Researcher: The target is methylated-DNA--protein-cysteine methyltransferase from Bacteria division TA06.

Target sequence: MRIYVSTHETAMGTVPLAATSRGLVRMGLPGCDPAEFVAALERDLGATPVEDDSQFRQIRGELDRYFAGERVEFATPVHILEGTPFQQRVWQELRKIPHGRVASYGEIASRIDKPGACRAVGQANRRNPIAIVIPCHRIVAGDGGLGGFGAGQDLKVRLLGLEGVEVRGGRLIGSRSGGRAG

Starting minibinder: SRLEEVLEEHPGAFMFVARRQPFEAFARALRRLARREGVRVPLSEEELRRLHREFRAEADRRVRARQ

This is the structural model for those sequences.
Amino acid sequence: MRIYVSTHETAMGTVPLAATSRGLVRMGLPGCDPAEFVAALERDLGATPVEDDSQFRQIRGELDRYFAGERVEFATPVHILEGTPFQQRVWQELRKIPHGRVASYGEIASRIDKPGACRAVGQANRRNPIAIVIPCHRIVAGDGGLGGFGAGQDLKVRLLGLEGVEVRGGRLIGSRSGGRAG
Amino acid sequence: SRLEEVLEEHPGAFMFVARRQPFEAFARALRRLARREGVRVPLSEEELRRLHREFRAEADRRVRARQ
Repeated sequence: MRIYVSTHETAMGTVPLAATSRGLVRMGLPGCDPAEFVAALERDLGATPVEDDSQFRQIRGELDRYFAGERVEFATPVHILEGTPFQQRVWQELRKIPHGRVASYGEIASRIDKPGACRAVGQANRRNPIAIVIPCHRIVAGDGGLGGFGAGQDLKVRLLGLEGVEVRGGRLIGSRSGGRAG
Repeated sequence: SRLEEVLEEHPGAFMFVARRQPFEAFARALRRLARREGVRVPLSEEELRRLHREFRAEADRRVRARQ
């Protein structure tokens, strides 16, 4: 199986990208170290990727719009090669969280019919292979706290801020999530 | 050697950085990946620059073969 890699430069840092001919298989958060991204890809997927910028034209255009502050519905195909069935279900539900909105770990757990699984939902979120397109930054604690974020809370705040979601003191202010009134 | 094992475990990472980023980023990537394995990089700057050129040349060749 051929895996392609590239990077995309954004105002928030470099976004490393990986795809097959069927779609994106991995995408890092802004500022992700490209060497570590590719090393992890090789280790986890067992293939030495080839650089090919032409495989990423669609996602590059979408990312440009997203980092300019536009509401983007990412249409670039994804090709999920990793994760347990539970983790893949979590990622599918994360993709349903709209731009500028958030959902709690409990809301996601309920949507997958496992309302007691908040901790496991958090674990799946941290293992998200395709940052931004699967919006791991849009999941938060039920009390409005940010929750954890593997790349650090500062980046989560910046991504939420780009989408018009304000955070002060580690807590959401005036956000709309899962039926909360605006 | 153990350094050779690190280089052979991550050929795509080193090729990608060597082609896309300056020598200093390549040297940092090598040291970071080696450190994660507990491996020292006992190479002179000249040896590091030679490795950088070798990975870049291979990366360029593979990109041309794709076209």

Modeller: All structures and effects on binding here are computed predictions, not laboratory measurements.

Researcher: The first step changes the binder with A13→V in helix 2 and R66→D in helix 4. What happens?

Modeller: Predicted affinity is far lower, and no reliable complex emerges. Binder A13 nestles against target A35, V38 and A39, where a branched valine may not fit. Binder R66 forms a salt bridge with target D52, which aspartate could repel. Either change could be responsible, and the starting design remains the baseline.

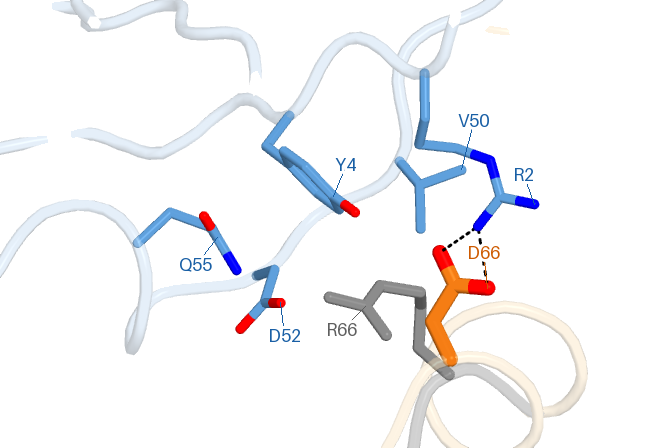
R66→D near target R2, Y4, V50 and D52, with the old side chain gray, the new one orange and target residues blue. Only one of the repeated predictions is pictured each time, with dashes for its possible hydrogen bonds; the description keeps to bonds found in a majority of the models.

Researcher: What about A13→F, with Q21→N in a loop?

Modeller: Again predicted affinity is far lower, with the binder's placement uncertain. Binder Q21 only grazes target P34, so I suspect the large ring in alanine's snug site, though this step doesn't separate the two.

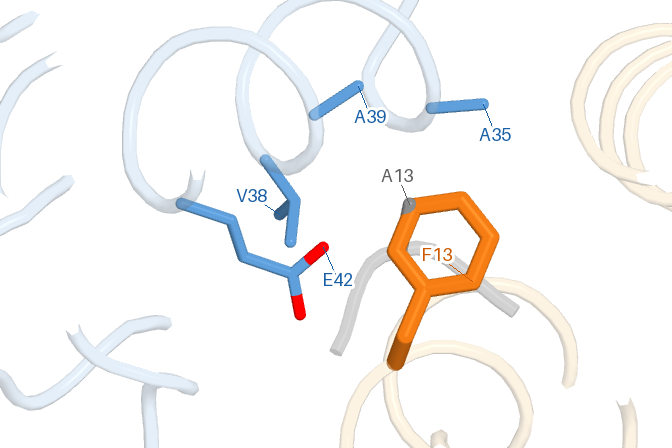
A13→F beside target A35, V38, A39 and E42.

Researcher: And R20→I alone, in helix 2?

Modeller: That lowers predicted affinity. The arginine hydrogen-bonds to target S6 and T7 and forms salt bridges with E51 and D53. Isoleucine trades these for packing against target P34, apparently a poor exchange beside such a polar, acidic patch.

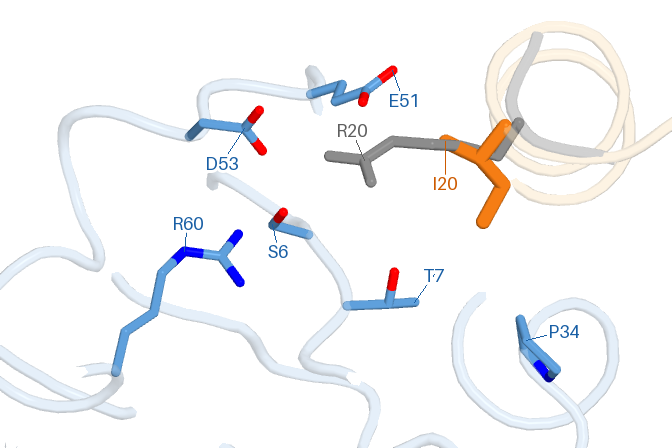
R20→I with target S6, T7, P34, E51 and D53.

Researcher: One turn back along that helix, how does F16→Y fare?

Modeller: Predicted affinity is lower. Phenylalanine lies against target V5, S6, T7, P34, V38 and E51. Tyrosine adds a hydrogen bond to T7 but loses V5, S6 and V38, so accommodating the hydroxyl may displace the ring. Binder R19 also stops packing against target E51.

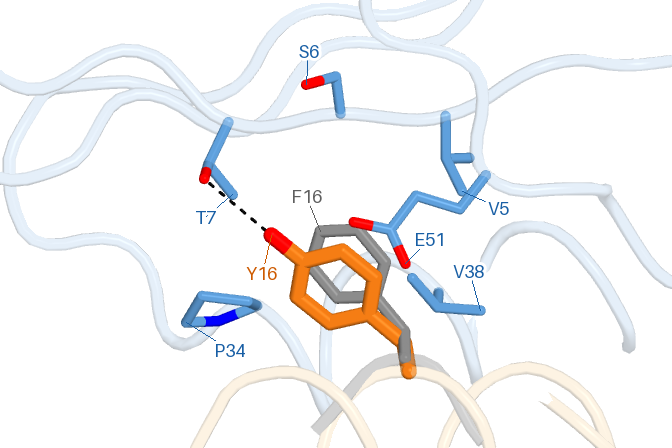
F16→Y among target V5, S6, T7, P34, V38 and E51.

Researcher: Next come P11→S in helix 2 and R32→L in helix 3.

Modeller: They give far lower predicted affinity and no dependable binding arrangement. Leucine cannot replace binder R32's salt bridges to target D33 and E36. Binder P11 only brushes target E42 and T48, but its rigidity may shape the start of its helix. Either loss could matter.

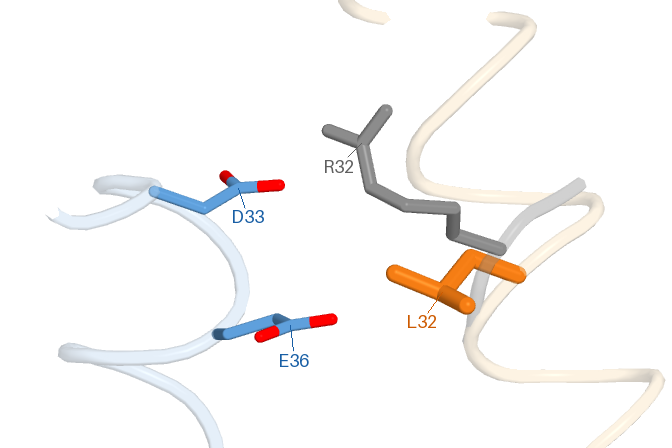
R32→L beside target D33 and E36.

Researcher: What does F16→L do?

Modeller: Predicted affinity is higher, making this the new baseline. Leucine itself packs against just target V5 and E51, but its neighbours gain: binder H10 hydrogen-bonds to target E42, binder V17 reaches target P34, and binder R20 hydrogen-bonds to the backbone of target T7. A side chain smaller than either aromatic may let the helix settle better.

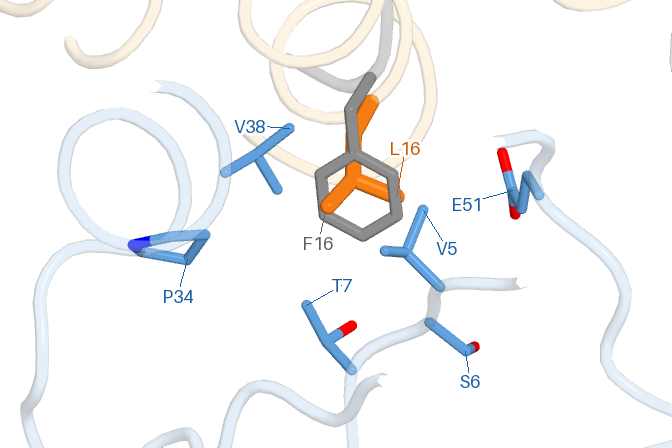
F16→L among target V5, S6, T7, P34, V38 and E51.

Researcher: Then R35→A in helix 3 with R56→K in helix 4?

Modeller: The pair raises predicted affinity, and both join the baseline. Neither position has a lasting contact with the target before or after, and binder R32 loses its salt bridge to target E36 here. The contacts don't explain the gain.

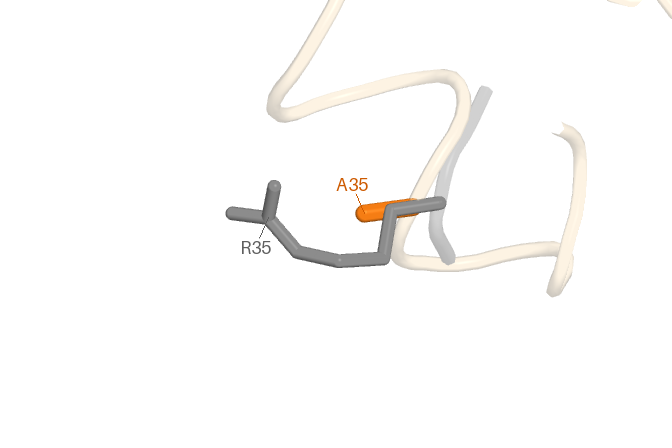
R35→A, with no target residue near enough to draw.

Researcher: How about V17→W in helix 2 and A29→I in helix 3?

Modeller: Predicted affinity ends up far lower, and the binder cannot be placed with confidence. Binder V17 rests on target P34 and A35, while binder A29 skims that same A35. Both changes add bulk there, so crowding by either is plausible.

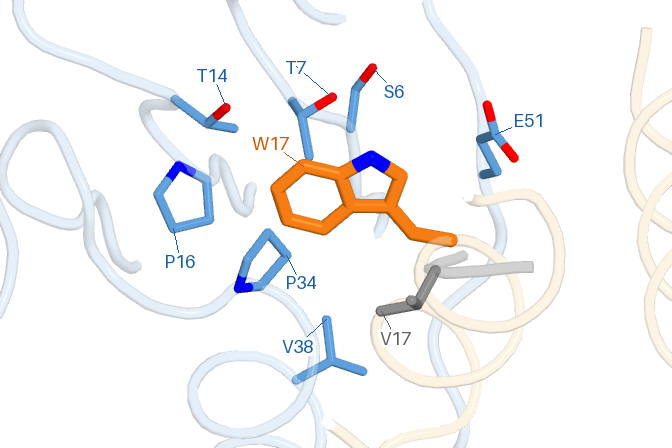
V17→W laid onto the earlier design's pose, near target S6, T7, T14, P16, P34, V38 and E51.

Researcher: And A13→I by itself?

Modeller: Far lower predicted affinity, with no trustworthy complex. This time position 13 is isolated. Together with the valine and phenylalanine steps, it suggests that target A35, V38 and A39 leave room for little more than a methyl group.

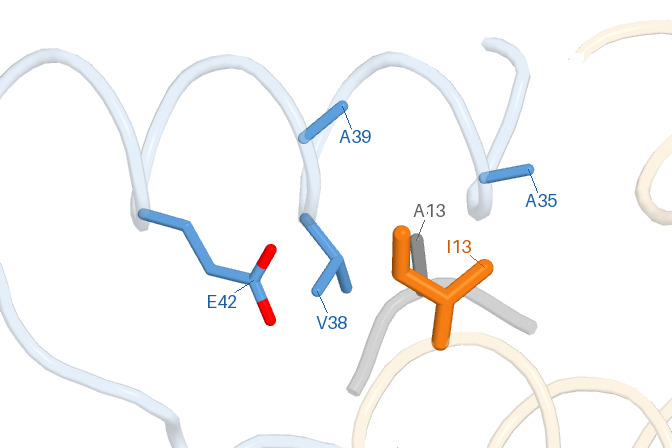
A13→I beside target A35, V38, A39 and E42.

Researcher: What comes of E9→R in helix 1 with M15→L in helix 2?

Modeller: Predicted affinity is higher, so both are carried forward. Binder position 9 only grazes target E42 either way, and position 15 makes no consistent contact. Binder L16 gains packing against target S6, while binder H10 loses its hydrogen bond to target E42. Swapping a negative charge for a positive one may suit this acidic surface, but neither change can be credited alone.

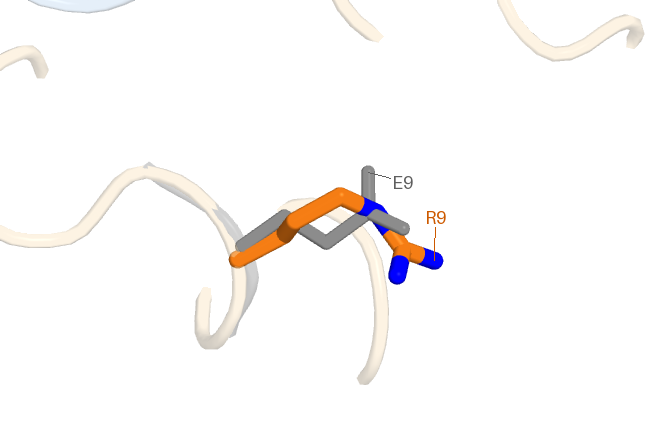
E9→R, with no target residue within drawing range.

Researcher: Now Q21→R together with R66→Y?

Modeller: Predicted affinity is lower than the baseline's. Binder R21 gains a salt bridge to target E9. Binder Y66 keeps the packing against target Y4 and V50 and hydrogen-bonds to Y4, but gives up the salt bridge to D52. Binder L16 also loses target S6. The new polar contacts apparently don't cover the cost, whichever change incurs it.

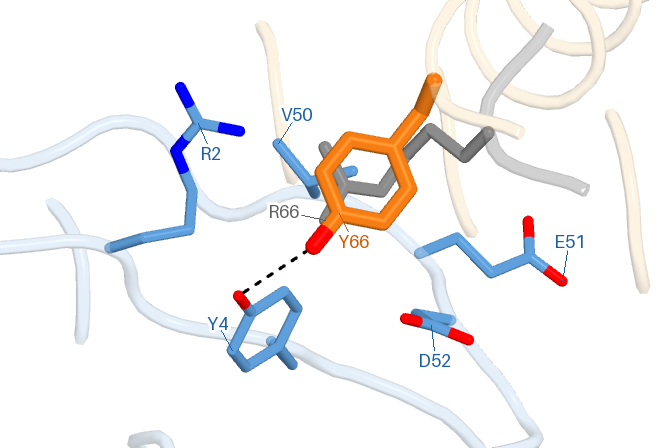
R66→Y near target R2, Y4, V50, E51 and D52.

Researcher: What about R66→L alone?

Modeller: Predicted affinity is about level, and the baseline stays. Leucine packs against target V50 and D52, losing the Y4 contact and the salt bridge, but also removing a positive charge near target R2. These effects may cancel, and the salt bridge seems dispensable.

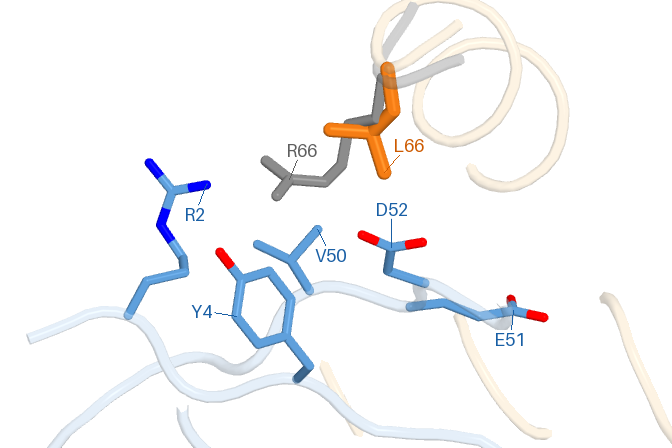
R66→L near target R2, Y4, V50, E51 and D52.

Researcher: And H10→N with P11→Y, where the loop enters helix 2?

Modeller: Together they lower predicted affinity. In the baseline, binder H10 leans on target A39 and binder P11 on target T48. Both replacements make only glancing contact, so lost packing is a likely cause, though their shares are unknown.

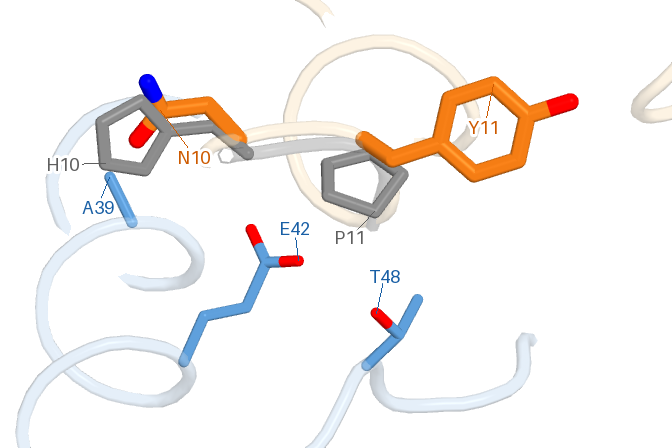
P11→Y and H10→N beside target A39, E42 and T48.

Researcher: How do G12→A and R20→K, both in helix 2, compare?

Modeller: They leave predicted affinity essentially unchanged, and neither is kept. Alanine exchanges glycine's backbone hydrogen bond to target E42 for packing against target P49. Lysine loses the hydrogen bonds to target T7 but retains the salt bridges to E51 and D53. Set beside isoleucine, this hints that charge matters most at binder position 20.

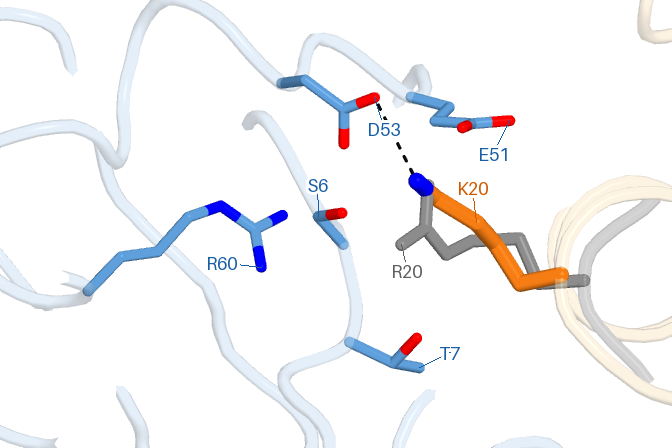
R20→K with target S6, T7, E51, D53 and R60.

Researcher: And G12→I with R19→M, in the same helix?

Modeller: Predicted affinity is far lower, without a convincing bound structure. Isoleucine may be too bulky where the binder backbone approaches target E42, and methionine cannot keep binder R19's salt bridge to target E51. The step doesn't tell these apart.

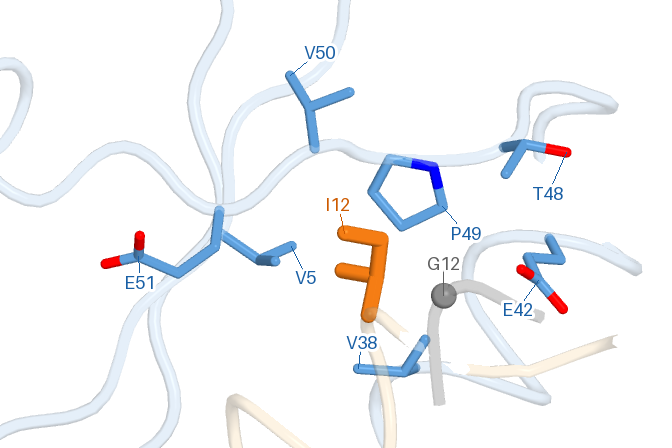
G12→I amid target V5, V38, E42, T48, P49, V50 and E51.

Researcher: Which design is best overall?

Modeller: The one carrying E9→R, M15→L, F16→L, R35→A and R56→K. Its predicted affinity is far higher than the starting design's, and its interface is confidently modelled.

Final sequence: SRLEEVLERHPGAFLLVARRQPFEAFARALRRLAAREGVRVPLSEEELRRLHREFKAEADRRVRARQ

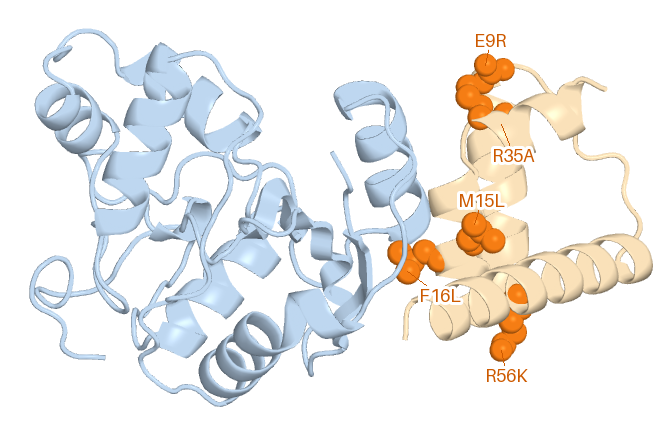
The final complex, with the target pale blue, the binder pale orange and side chains that differ from the start as orange spheres.

Researcher: So what does this target want from a binder?

Modeller: The predictions favor a close-fitting helix 2, with small residues at binder positions 12 and 13: glycine or perhaps alanine near target E42, and alanine against target A35, V38 and A39. At binder position 16 they prefer leucine to phenylalanine or tyrosine, with binder H10, P11 and V17 supplying the surrounding packing.

Around that core, they favor positive side chains facing acidic ones: binder R19 and R20 toward target E51 and D53, and binder R32 and R36 toward target D33 and E36, although only R20 is changed in isolation. Binder position 66 accepts arginine or leucine.

They argue against enlarging binder position 13 or making 20 hydrophobic and, less certainly because the changes come in pairs, against bulk at 12, 17 or 29 and losing the charge at 19 or 32.